# Editing a helical minibinder against Thoeris protein ThsB

The binder covers a mostly helical surface on the TIR-like domain of bacterial Thoeris protein ThsB. Aromatic and aliphatic side chains form the middle of this patch, with lysines and other polar residues around its rim.

Target sequence: MAKKKVFVSFDYTNDKHYKFLLNAWDANKNLDFVFNDCSSDEIQSNNIPTIRGGLTRRINTTTYTLVIVGKEANKQHKDHVDIGYKNWINFEVAKSKEHGNKLVAVKLDKSYESPDQLLNSGAKWAMSFSQDAIIKALNEA

Starting binder, 63 residues: QLTKSQRLQRYILRLMREYDRRKRNGEPVDEEEADRIFDQKLKELKRLAKEEAEEEEEEEENQ

Modelled complex:
Amino acid sequence: MAKKKVFVSFDYTNDKHYKFLLNAWDANKNLDFVFNDCSSDEIQSNNIPTIRGGLTRRINTTTYTLVIVGKEANKQHKDHVDIGYKNWINFEVAKSKEHGNKLVAVKLDKSYESPDQLLNSGAKWAMSFSQDAIIKALNEA
Amino acid sequence: QLTKSQRLQRYILRLMREYDRRKRNGEPVDEEEADRIFDQKLKELKRLAKEEAEEEEEEEENQ
Repeated sequence: MAKKKVFVSFDYTNDKHYKFLLNAWDANKNLDFVFNDCSSDEIQSNNIPTIRGGLTRRINTTTYTLVIVGKEANKQHKDHVDIGYKNWINFEVAKSKEHGNKLVAVKLDKSYESPDQLLNSGAKWAMSFSQDAIIKALNEA
Repeated sequence: QLTKSQRLQRYILRLMREYDRRKRNGEPVDEEEADRIFDQKLKELKRLAKEEAEEEEEEEENQ
């Protein structure tokens, strides 16, 4: 049975190591989920429309979106006007909602501000950044 | 109870949280050195988790 694909929305500059930790979980054959590896910084382009298209295509191959909420997850991006949302995480959450993805989120610290697009989204929250908590939230989504 | 990869994962998470705490508090951090250390640890974690998965598969095939 093919694993369910999870798009991971995260701040590459600040939080990339948490995303890379998730990628190590893909070796576990007992997990029902696999975590796709894509962010705006990993698309080799400076063209905002190209980045938007690439992210949207990646999201559209998945059925789940996991948002890693770090210190700057809701910080306004300098290119927010061209992005069409406050930042890339907010774009990705909005596109995930448009695609019908199930939403899961985890805060790296309780003090961090959630992306605006998660407000009233029905997202399930992992209680901590751990495999057990994240997989539990994915299963409940 | 915990596998070797699970213990390494917990250790890596502790290091990441401490690094984040230092950055959050405005303490100086060496980002390039941290990237190198985490990359090394995460590669080891992937290798260890893959080995454990292969051993588990062999045990299932032999039952």

All structures and binding changes here are computed predictions, not measurements. Each candidate edits the incumbent, the best binder so far.

## Phenylalanine 38 to tyrosine

Binder Phe38, in helix 2, rests against target His17. The edit seems to diminish predicted affinity. Tyrosine keeps that contact, so the contacts do not explain the loss, though its hydroxyl may be awkward to accommodate.

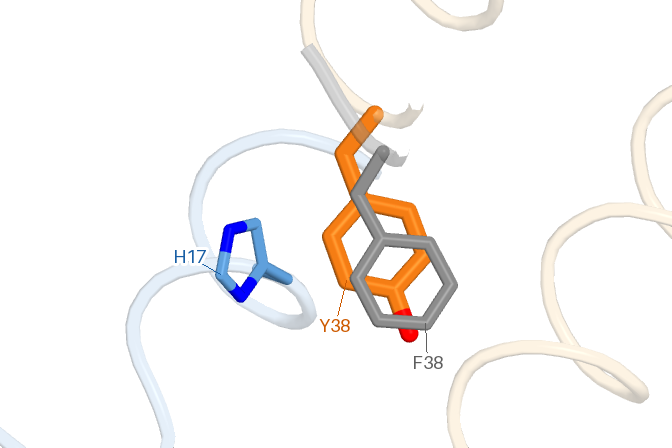
Phenylalanine 38 to tyrosine beside target His17, with the old side chain gray, the new one orange and the target blue. Dashes in these pictures mark polar contacts in a single prediction; some don't hold up in repeat predictions, and the text doesn't count them.

## Methionine 16 to phenylalanine, glutamate 57 to aspartate

Binder Met16, in helix 1, touches target His17 and Tyr18; binder Glu57, in helix 2, forms a salt bridge with target Lys29. The predicted effect on affinity is detrimental. The ring adds target Leu21, but the pose shifts, binder Gln9 leaves target Leu21 and Trp25, and the shorter acid finds no steady partner. Either edit could be responsible.

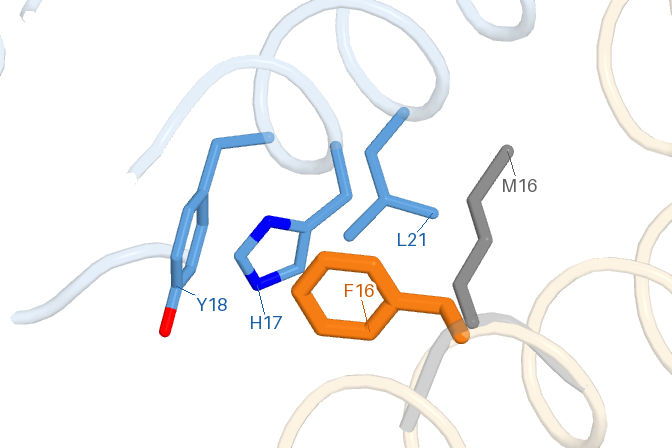
Methionine 16 to phenylalanine near target His17, Tyr18 and Leu21, with the old binder overlaid on the new pose.

## Aspartate 20 to threonine

Binder Asp20, in helix 1, lies against target Tyr18 and hydrogen-bonds to it. Modelled binding worsens sharply. No reliable pose emerges; threonine may be a poor substitute for a carboxylate as the tyrosine's partner.

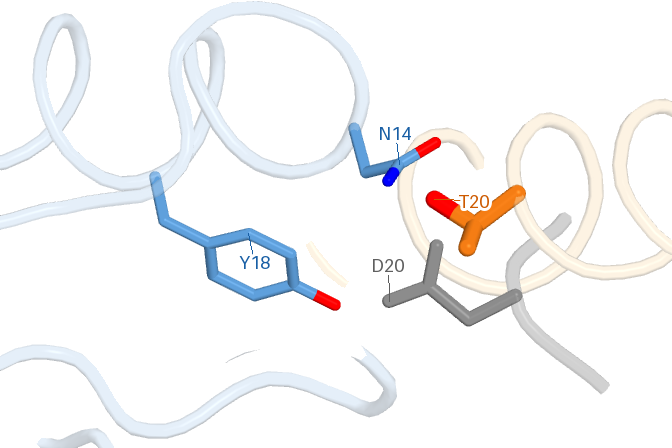
Aspartate 20 to threonine near target Asn14 and Tyr18.

## Glutamine 9 to leucine

Binder Gln9, in helix 1, touches target Leu21 and Trp25, hydrogen-bonding to the latter. Leucine seems to diminish predicted affinity greatly. The binder's placement becomes uncertain, suggesting that this position prefers a polar amide to a hydrocarbon.

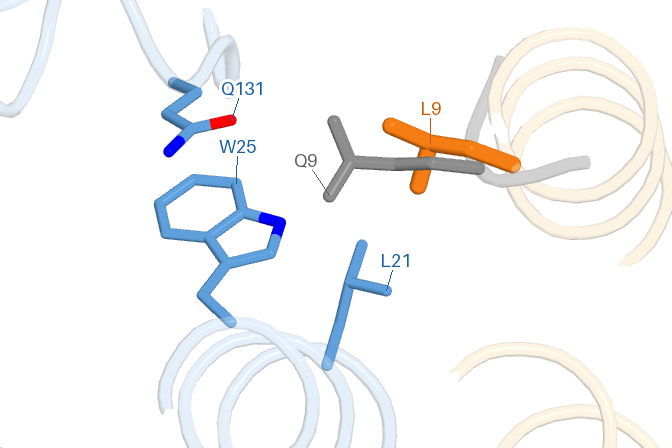
Glutamine 9 to leucine near target Leu21, Trp25 and Gln131.

## Arginine 24 to aspartate

Binder Arg24, in helix 1, pairs with target Asp109 and hydrogen-bonds to target Tyr112. The expected effect on affinity is beneficial, and this candidate becomes the incumbent. Aspartate keeps the tyrosine bond and forms a salt bridge with target Lys71, plausibly a better-placed partner. The hydrogen bond to target His17 also passes from binder Asp35 to binder Asp39.

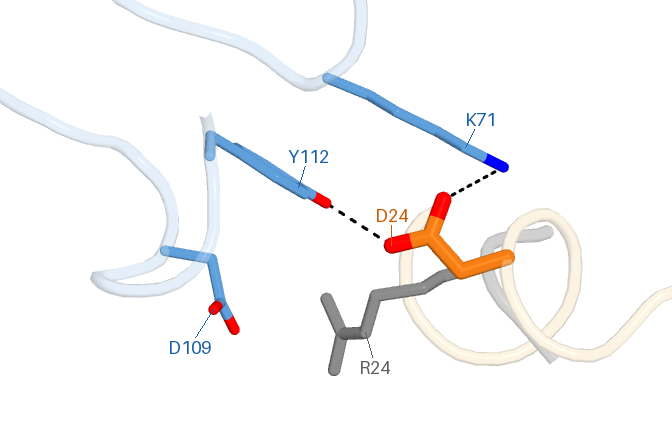
Arginine 24 to aspartate among target Lys71, Asp109 and Tyr112.

## Glutamine 9 to asparagine, phenylalanine 38 to isoleucine

Binder Gln9 meets target Leu21 and Trp25, while binder Phe38 meets target His17. Predicted binding holds, and the incumbent stays. Asparagine retains only the leucine contact, and isoleucine still reaches the histidine. New contacts may compensate: binder Ile12 with target Leu21, and binder Glu60 with target Lys29.

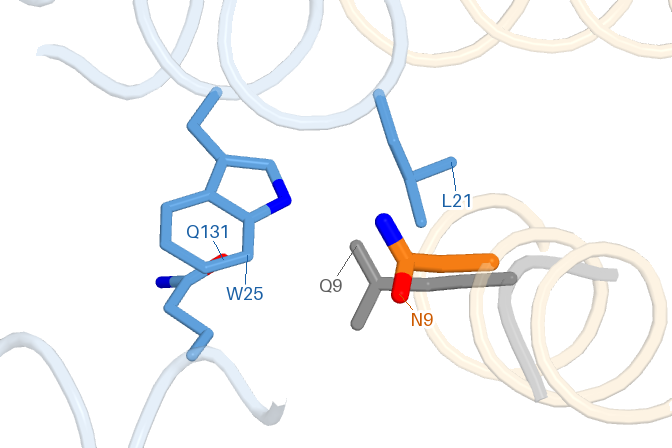
Glutamine 9 to asparagine near target Leu21, Trp25 and Gln131.

## Methionine 16 to phenylalanine, arginine 17 to isoleucine

Binder Met16 covers target His17 and Tyr18, and its neighbor Arg17 hydrogen-bonds to the backbone of target Phe129. The pair seems to diminish modelled affinity greatly. The ring gains target Leu21, but isoleucine cannot donate the backbone bond, and binder Asp35 and Asp39 lose contacts with target His17. These losses probably outweigh the added packing.

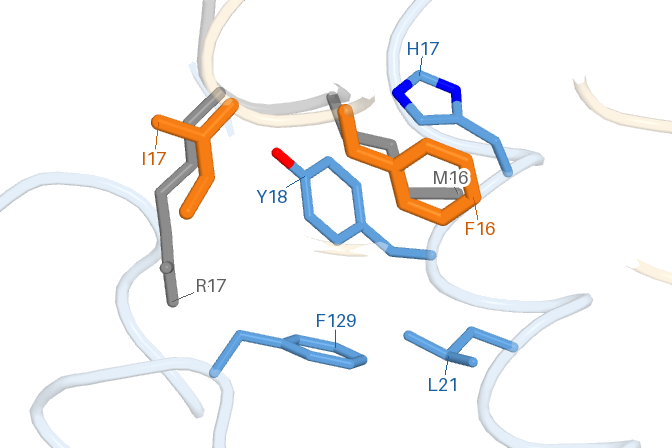
Methionine 16 to phenylalanine and arginine 17 to isoleucine near target His17, Tyr18, Leu21 and Phe129.

## Leucine 42 to tryptophan, glutamate 57 to asparagine

Binder Leu42, in helix 2, nestles among target His17, Phe20 and Leu21; binder Glu57 pairs with target Lys29. The computed effect on affinity is severely detrimental. With no dependable pose, crowding by the indole and loss of the charge are both possible causes.

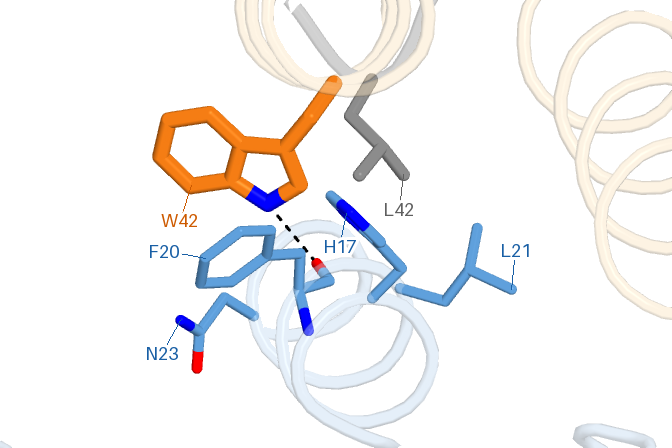
Leucine 42 to tryptophan near target His17, Phe20, Leu21 and Asn23.

## Phenylalanine 38 to histidine, glutamate 57 to glutamine

These binder positions contact target His17 and Lys29, respectively. Predicted binding worsens sharply. Histidine preserves the first contact, but neutral glutamine only grazes the lysine, and binder Lys46 leaves target Ala24. The missing salt bridge is a plausible cause.

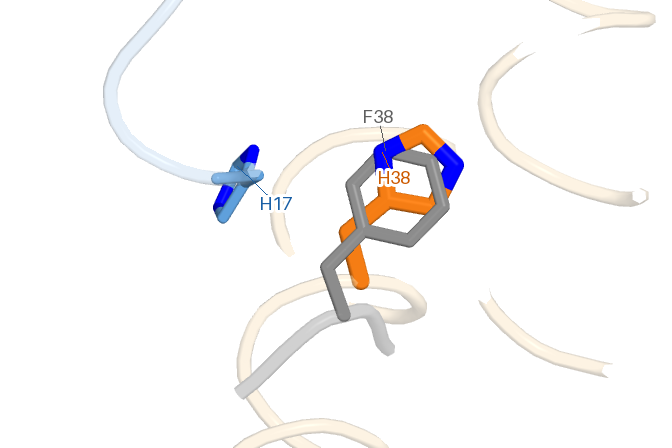
Phenylalanine 38 to histidine beside target His17.

## Arginine 17 to glutamate, aspartate 39 to asparagine

Binder Arg17 hydrogen-bonds to the target's Phe129 backbone, and binder Asp39, in helix 2, to target His17. The edits seem to diminish predicted affinity. Both bonds give way to glancing contacts, and either loss may matter.

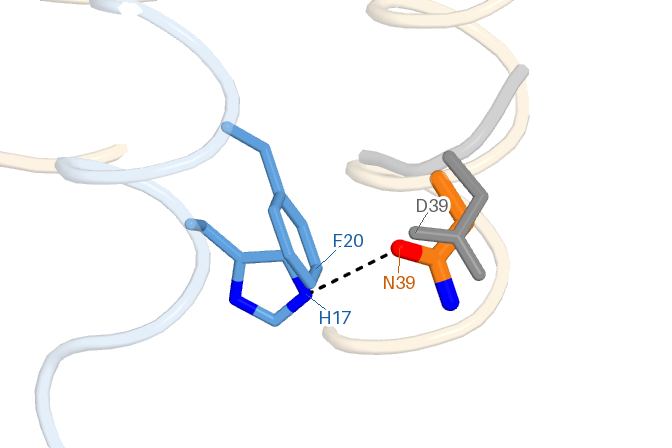
Aspartate 39 to asparagine near target His17 and Phe20.

## Arginine 17 to phenylalanine, lysine 46 to glycine

Binder Arg17 bonds to target Phe129, while binder Lys46, in helix 2, leans on target Ala24. The expected effect on affinity is strongly detrimental. The complex cannot be modelled with confidence. Phenylalanine lacks a side-chain donor, and glycine may loosen the helix.

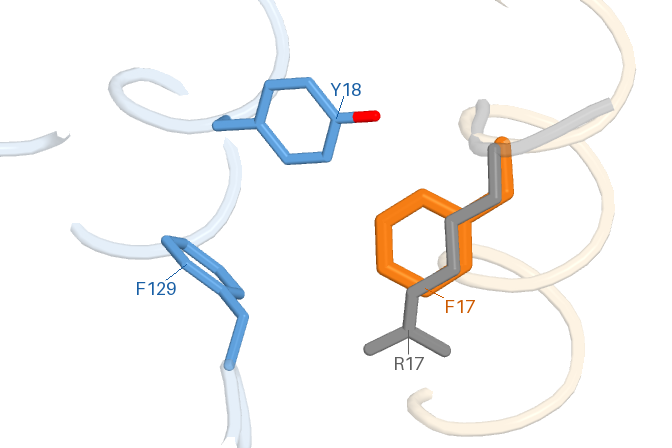
Arginine 17 to phenylalanine near target Tyr18 and Phe129.

## Arginine 17 to asparagine, aspartate 24 to serine

Binder Arg17 reaches target Phe129, and binder Asp24 engages target Lys71 and Tyr112. Modelled binding worsens greatly. The pose is uncertain, perhaps because short, neutral side chains weaken both links to the target's loops.

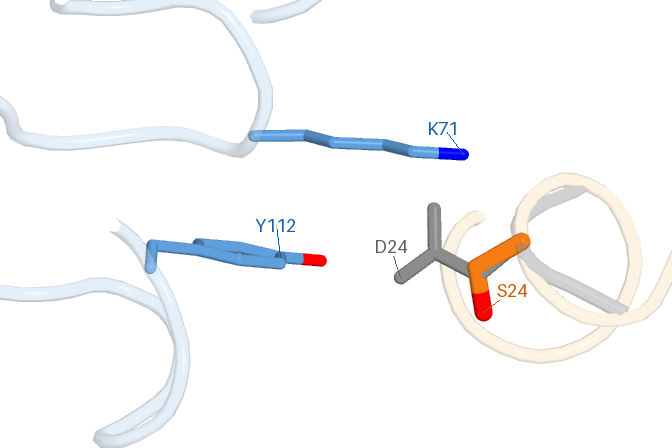
Aspartate 24 to serine near target Lys71 and Tyr112, with the candidate overlaid on the earlier pose.

## Alanine 53 to leucine

Binder Ala53, in helix 2, just brushes target Ala27. Leucine seems to diminish computed affinity greatly. It gains a contact with target Lys29, which does not explain the decline; extra bulk may simply suit this rim poorly.

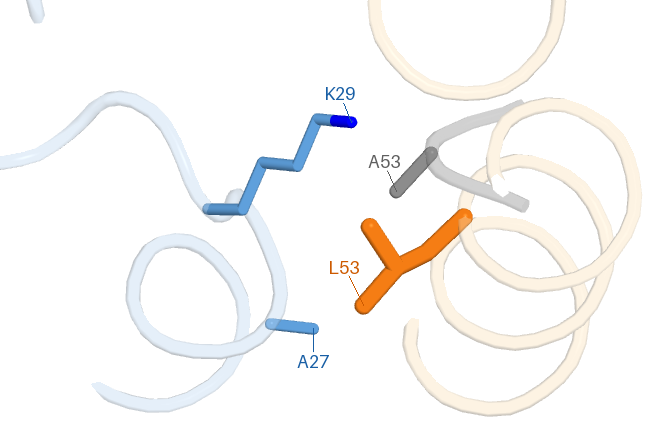
Alanine 53 to leucine near target Ala27 and Lys29.

## Arginine 17 to tryptophan, glutamate 57 to leucine

These binder residues make polar links to target Phe129 and Lys29, respectively. The predicted effect on affinity is heavily detrimental. Tryptophan merely skims target Tyr18, and leucine hardly meets the lysine, so hydrophobic bulk apparently cannot replace those links.

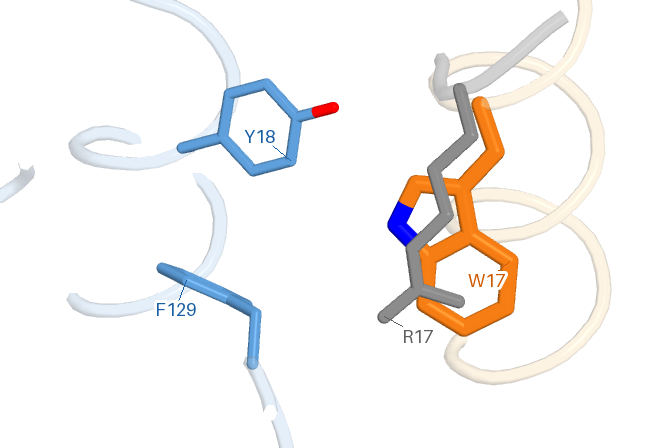
Arginine 17 to tryptophan near target Tyr18 and Phe129.

## Methionine 16 to phenylalanine, phenylalanine 38 to tyrosine

Both binder residues touch target His17, and the methionine also meets target Tyr18. Predicted binding worsens. Those contacts persist, phenylalanine adds target Leu21, and the histidine's hydrogen bond returns from binder Asp39 to Asp35. The larger side chains may disturb the fit around the histidine.

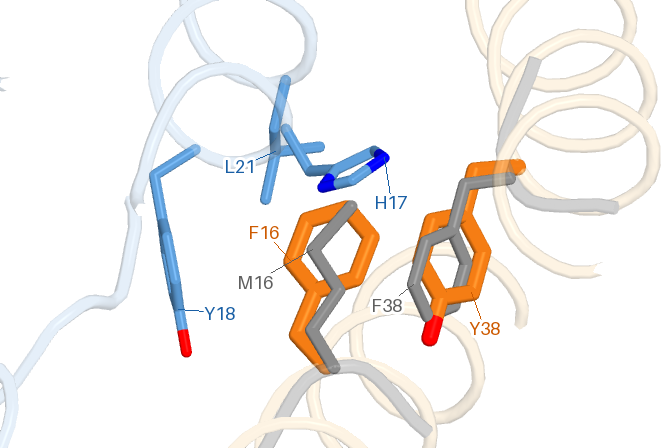
Methionine 16 to phenylalanine and phenylalanine 38 to tyrosine near target His17, Tyr18 and Leu21.

## Aspartate 24 to glutamine

Binder Asp24 pairs with target Lys71 and hydrogen-bonds to target Tyr112. Glutamine seems to diminish modelled affinity. The tyrosine bond survives, but the salt bridge disappears, as does the bond from binder Asp39 to target His17. Negative charge therefore appears useful here.

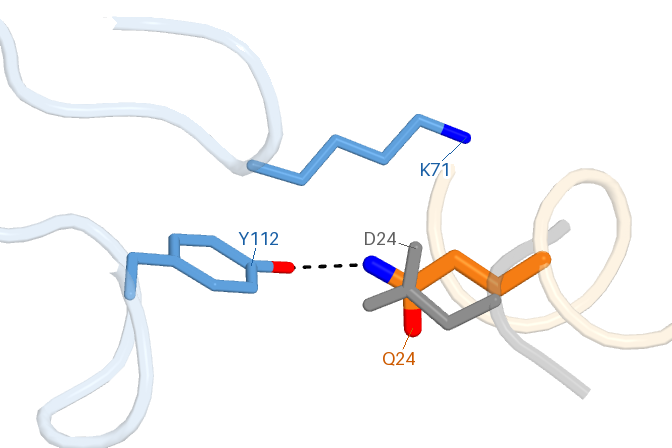
Aspartate 24 to glutamine near target Lys71 and Tyr112.

## Methionine 16 to tyrosine, glutamate 56 to arginine

Binder Met16 sits on target His17 and Tyr18; binder Glu56, in helix 2, scarcely reaches target Asn30. The computed effect on affinity is strongly detrimental. No trustworthy pose results. The ring may crowd the center, or arginine may repel target Lys29.

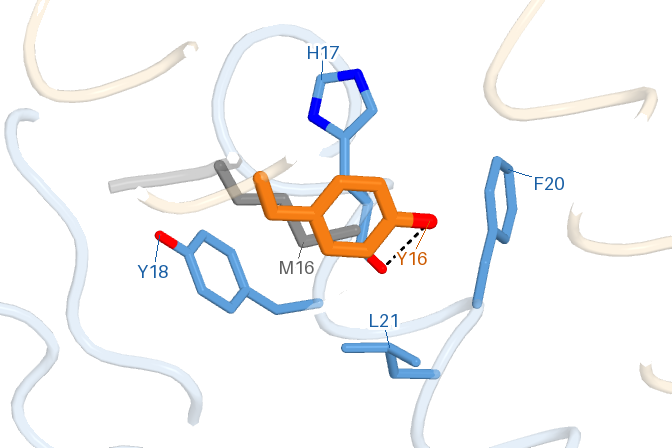
Methionine 16 to tyrosine near target His17, Tyr18, Phe20 and Leu21.

## Phenylalanine 38 to histidine

Binder Phe38, against target His17, now changes alone. Predicted binding holds, and the incumbent stays. The contact persists, while binder Lys46 again leaves target Ala24. Since this is tolerated, the earlier large loss with glutamate 57 to glutamine added points to that second edit.

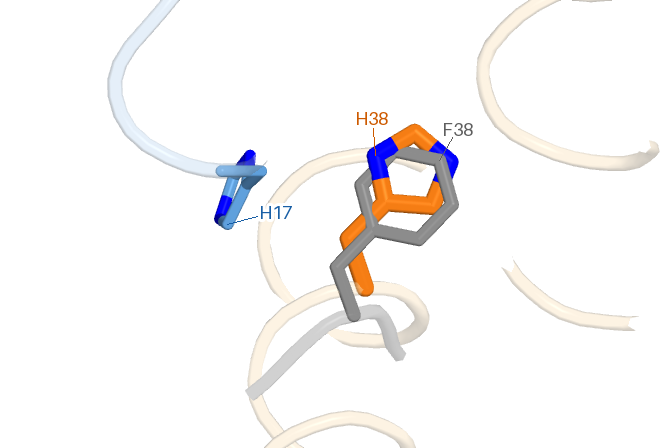
Phenylalanine 38 to histidine next to target His17.

## Glutamine 9 to asparagine, leucine 42 to isoleucine

Binder Gln9 contacts target Leu21 and Trp25; binder Leu42 contacts target His17, Phe20 and Leu21. The pair seems to enhance predicted affinity, and both edits are kept. Asparagine hydrogen-bonds to the tryptophan without glutamine's packing, and isoleucine keeps leucine's partners. A subtly better fit is possible, but the contacts do not explain the gain, and neither edit can take sole credit.

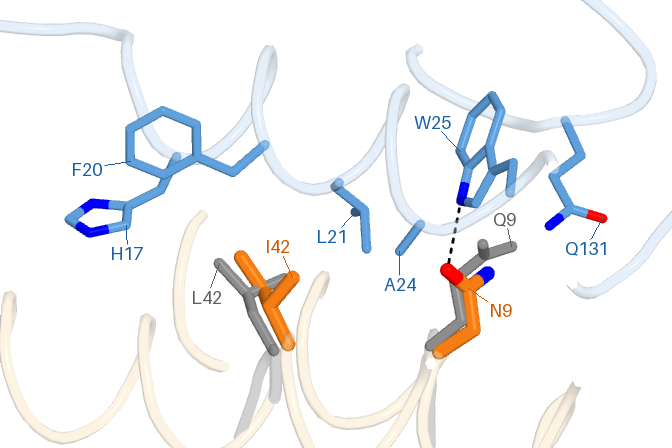
Glutamine 9 to asparagine and leucine 42 to isoleucine near target His17, Phe20, Leu21 and Trp25.

## What this target wants

The best design carries arginine 24 to aspartate, glutamine 9 to asparagine and leucine 42 to isoleucine. It is predicted to bind far better than the start, with a confidently modelled interface.

Final binder: QLTKSQRLNRYILRLMREYDRRKDNGEPVDEEEADRIFDQKIKELKRLAKEEAEEEEEEEENQ

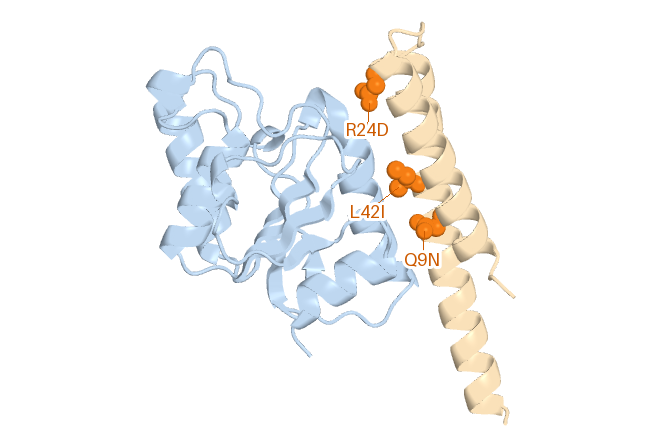
The final complex, with the target pale blue, the binder pale orange and side chains that differ from the start as orange spheres.

The predictions favor a center of medium-sized hydrophobic side chains: binder Leu13, Met16 and Ile42 together cover target His17, Tyr18, Phe20, Leu21 and Phe129. Binder Phe38 flanks target His17 and tolerates histidine, or isoleucine alongside Asn9, but fares worse as tyrosine. Farther along, binder Leu45 and Lys46 rest on target Ala24.

Around that center, they favor matched polar groups on the binder: an amide at 9 for target Trp25, and aspartates at 20 for target Tyr18, at 24 for target Lys71 and Tyr112, and at 35 and 39 for target Lys16 and His17. Binder Arg17 and Glu57 also look worth keeping, although the arginine is never edited alone and neither is among the final model's main contacts.

The predictions disfavor threonine at binder position 20, leucine at 9 or 53, and loss of the negative charge at 24 or 57. Aromatic rings at 16 and tryptophan at 42 also fare poorly, though only paired edits test them. On this surface, an added hydrophobic contact is no assurance of better predicted binding.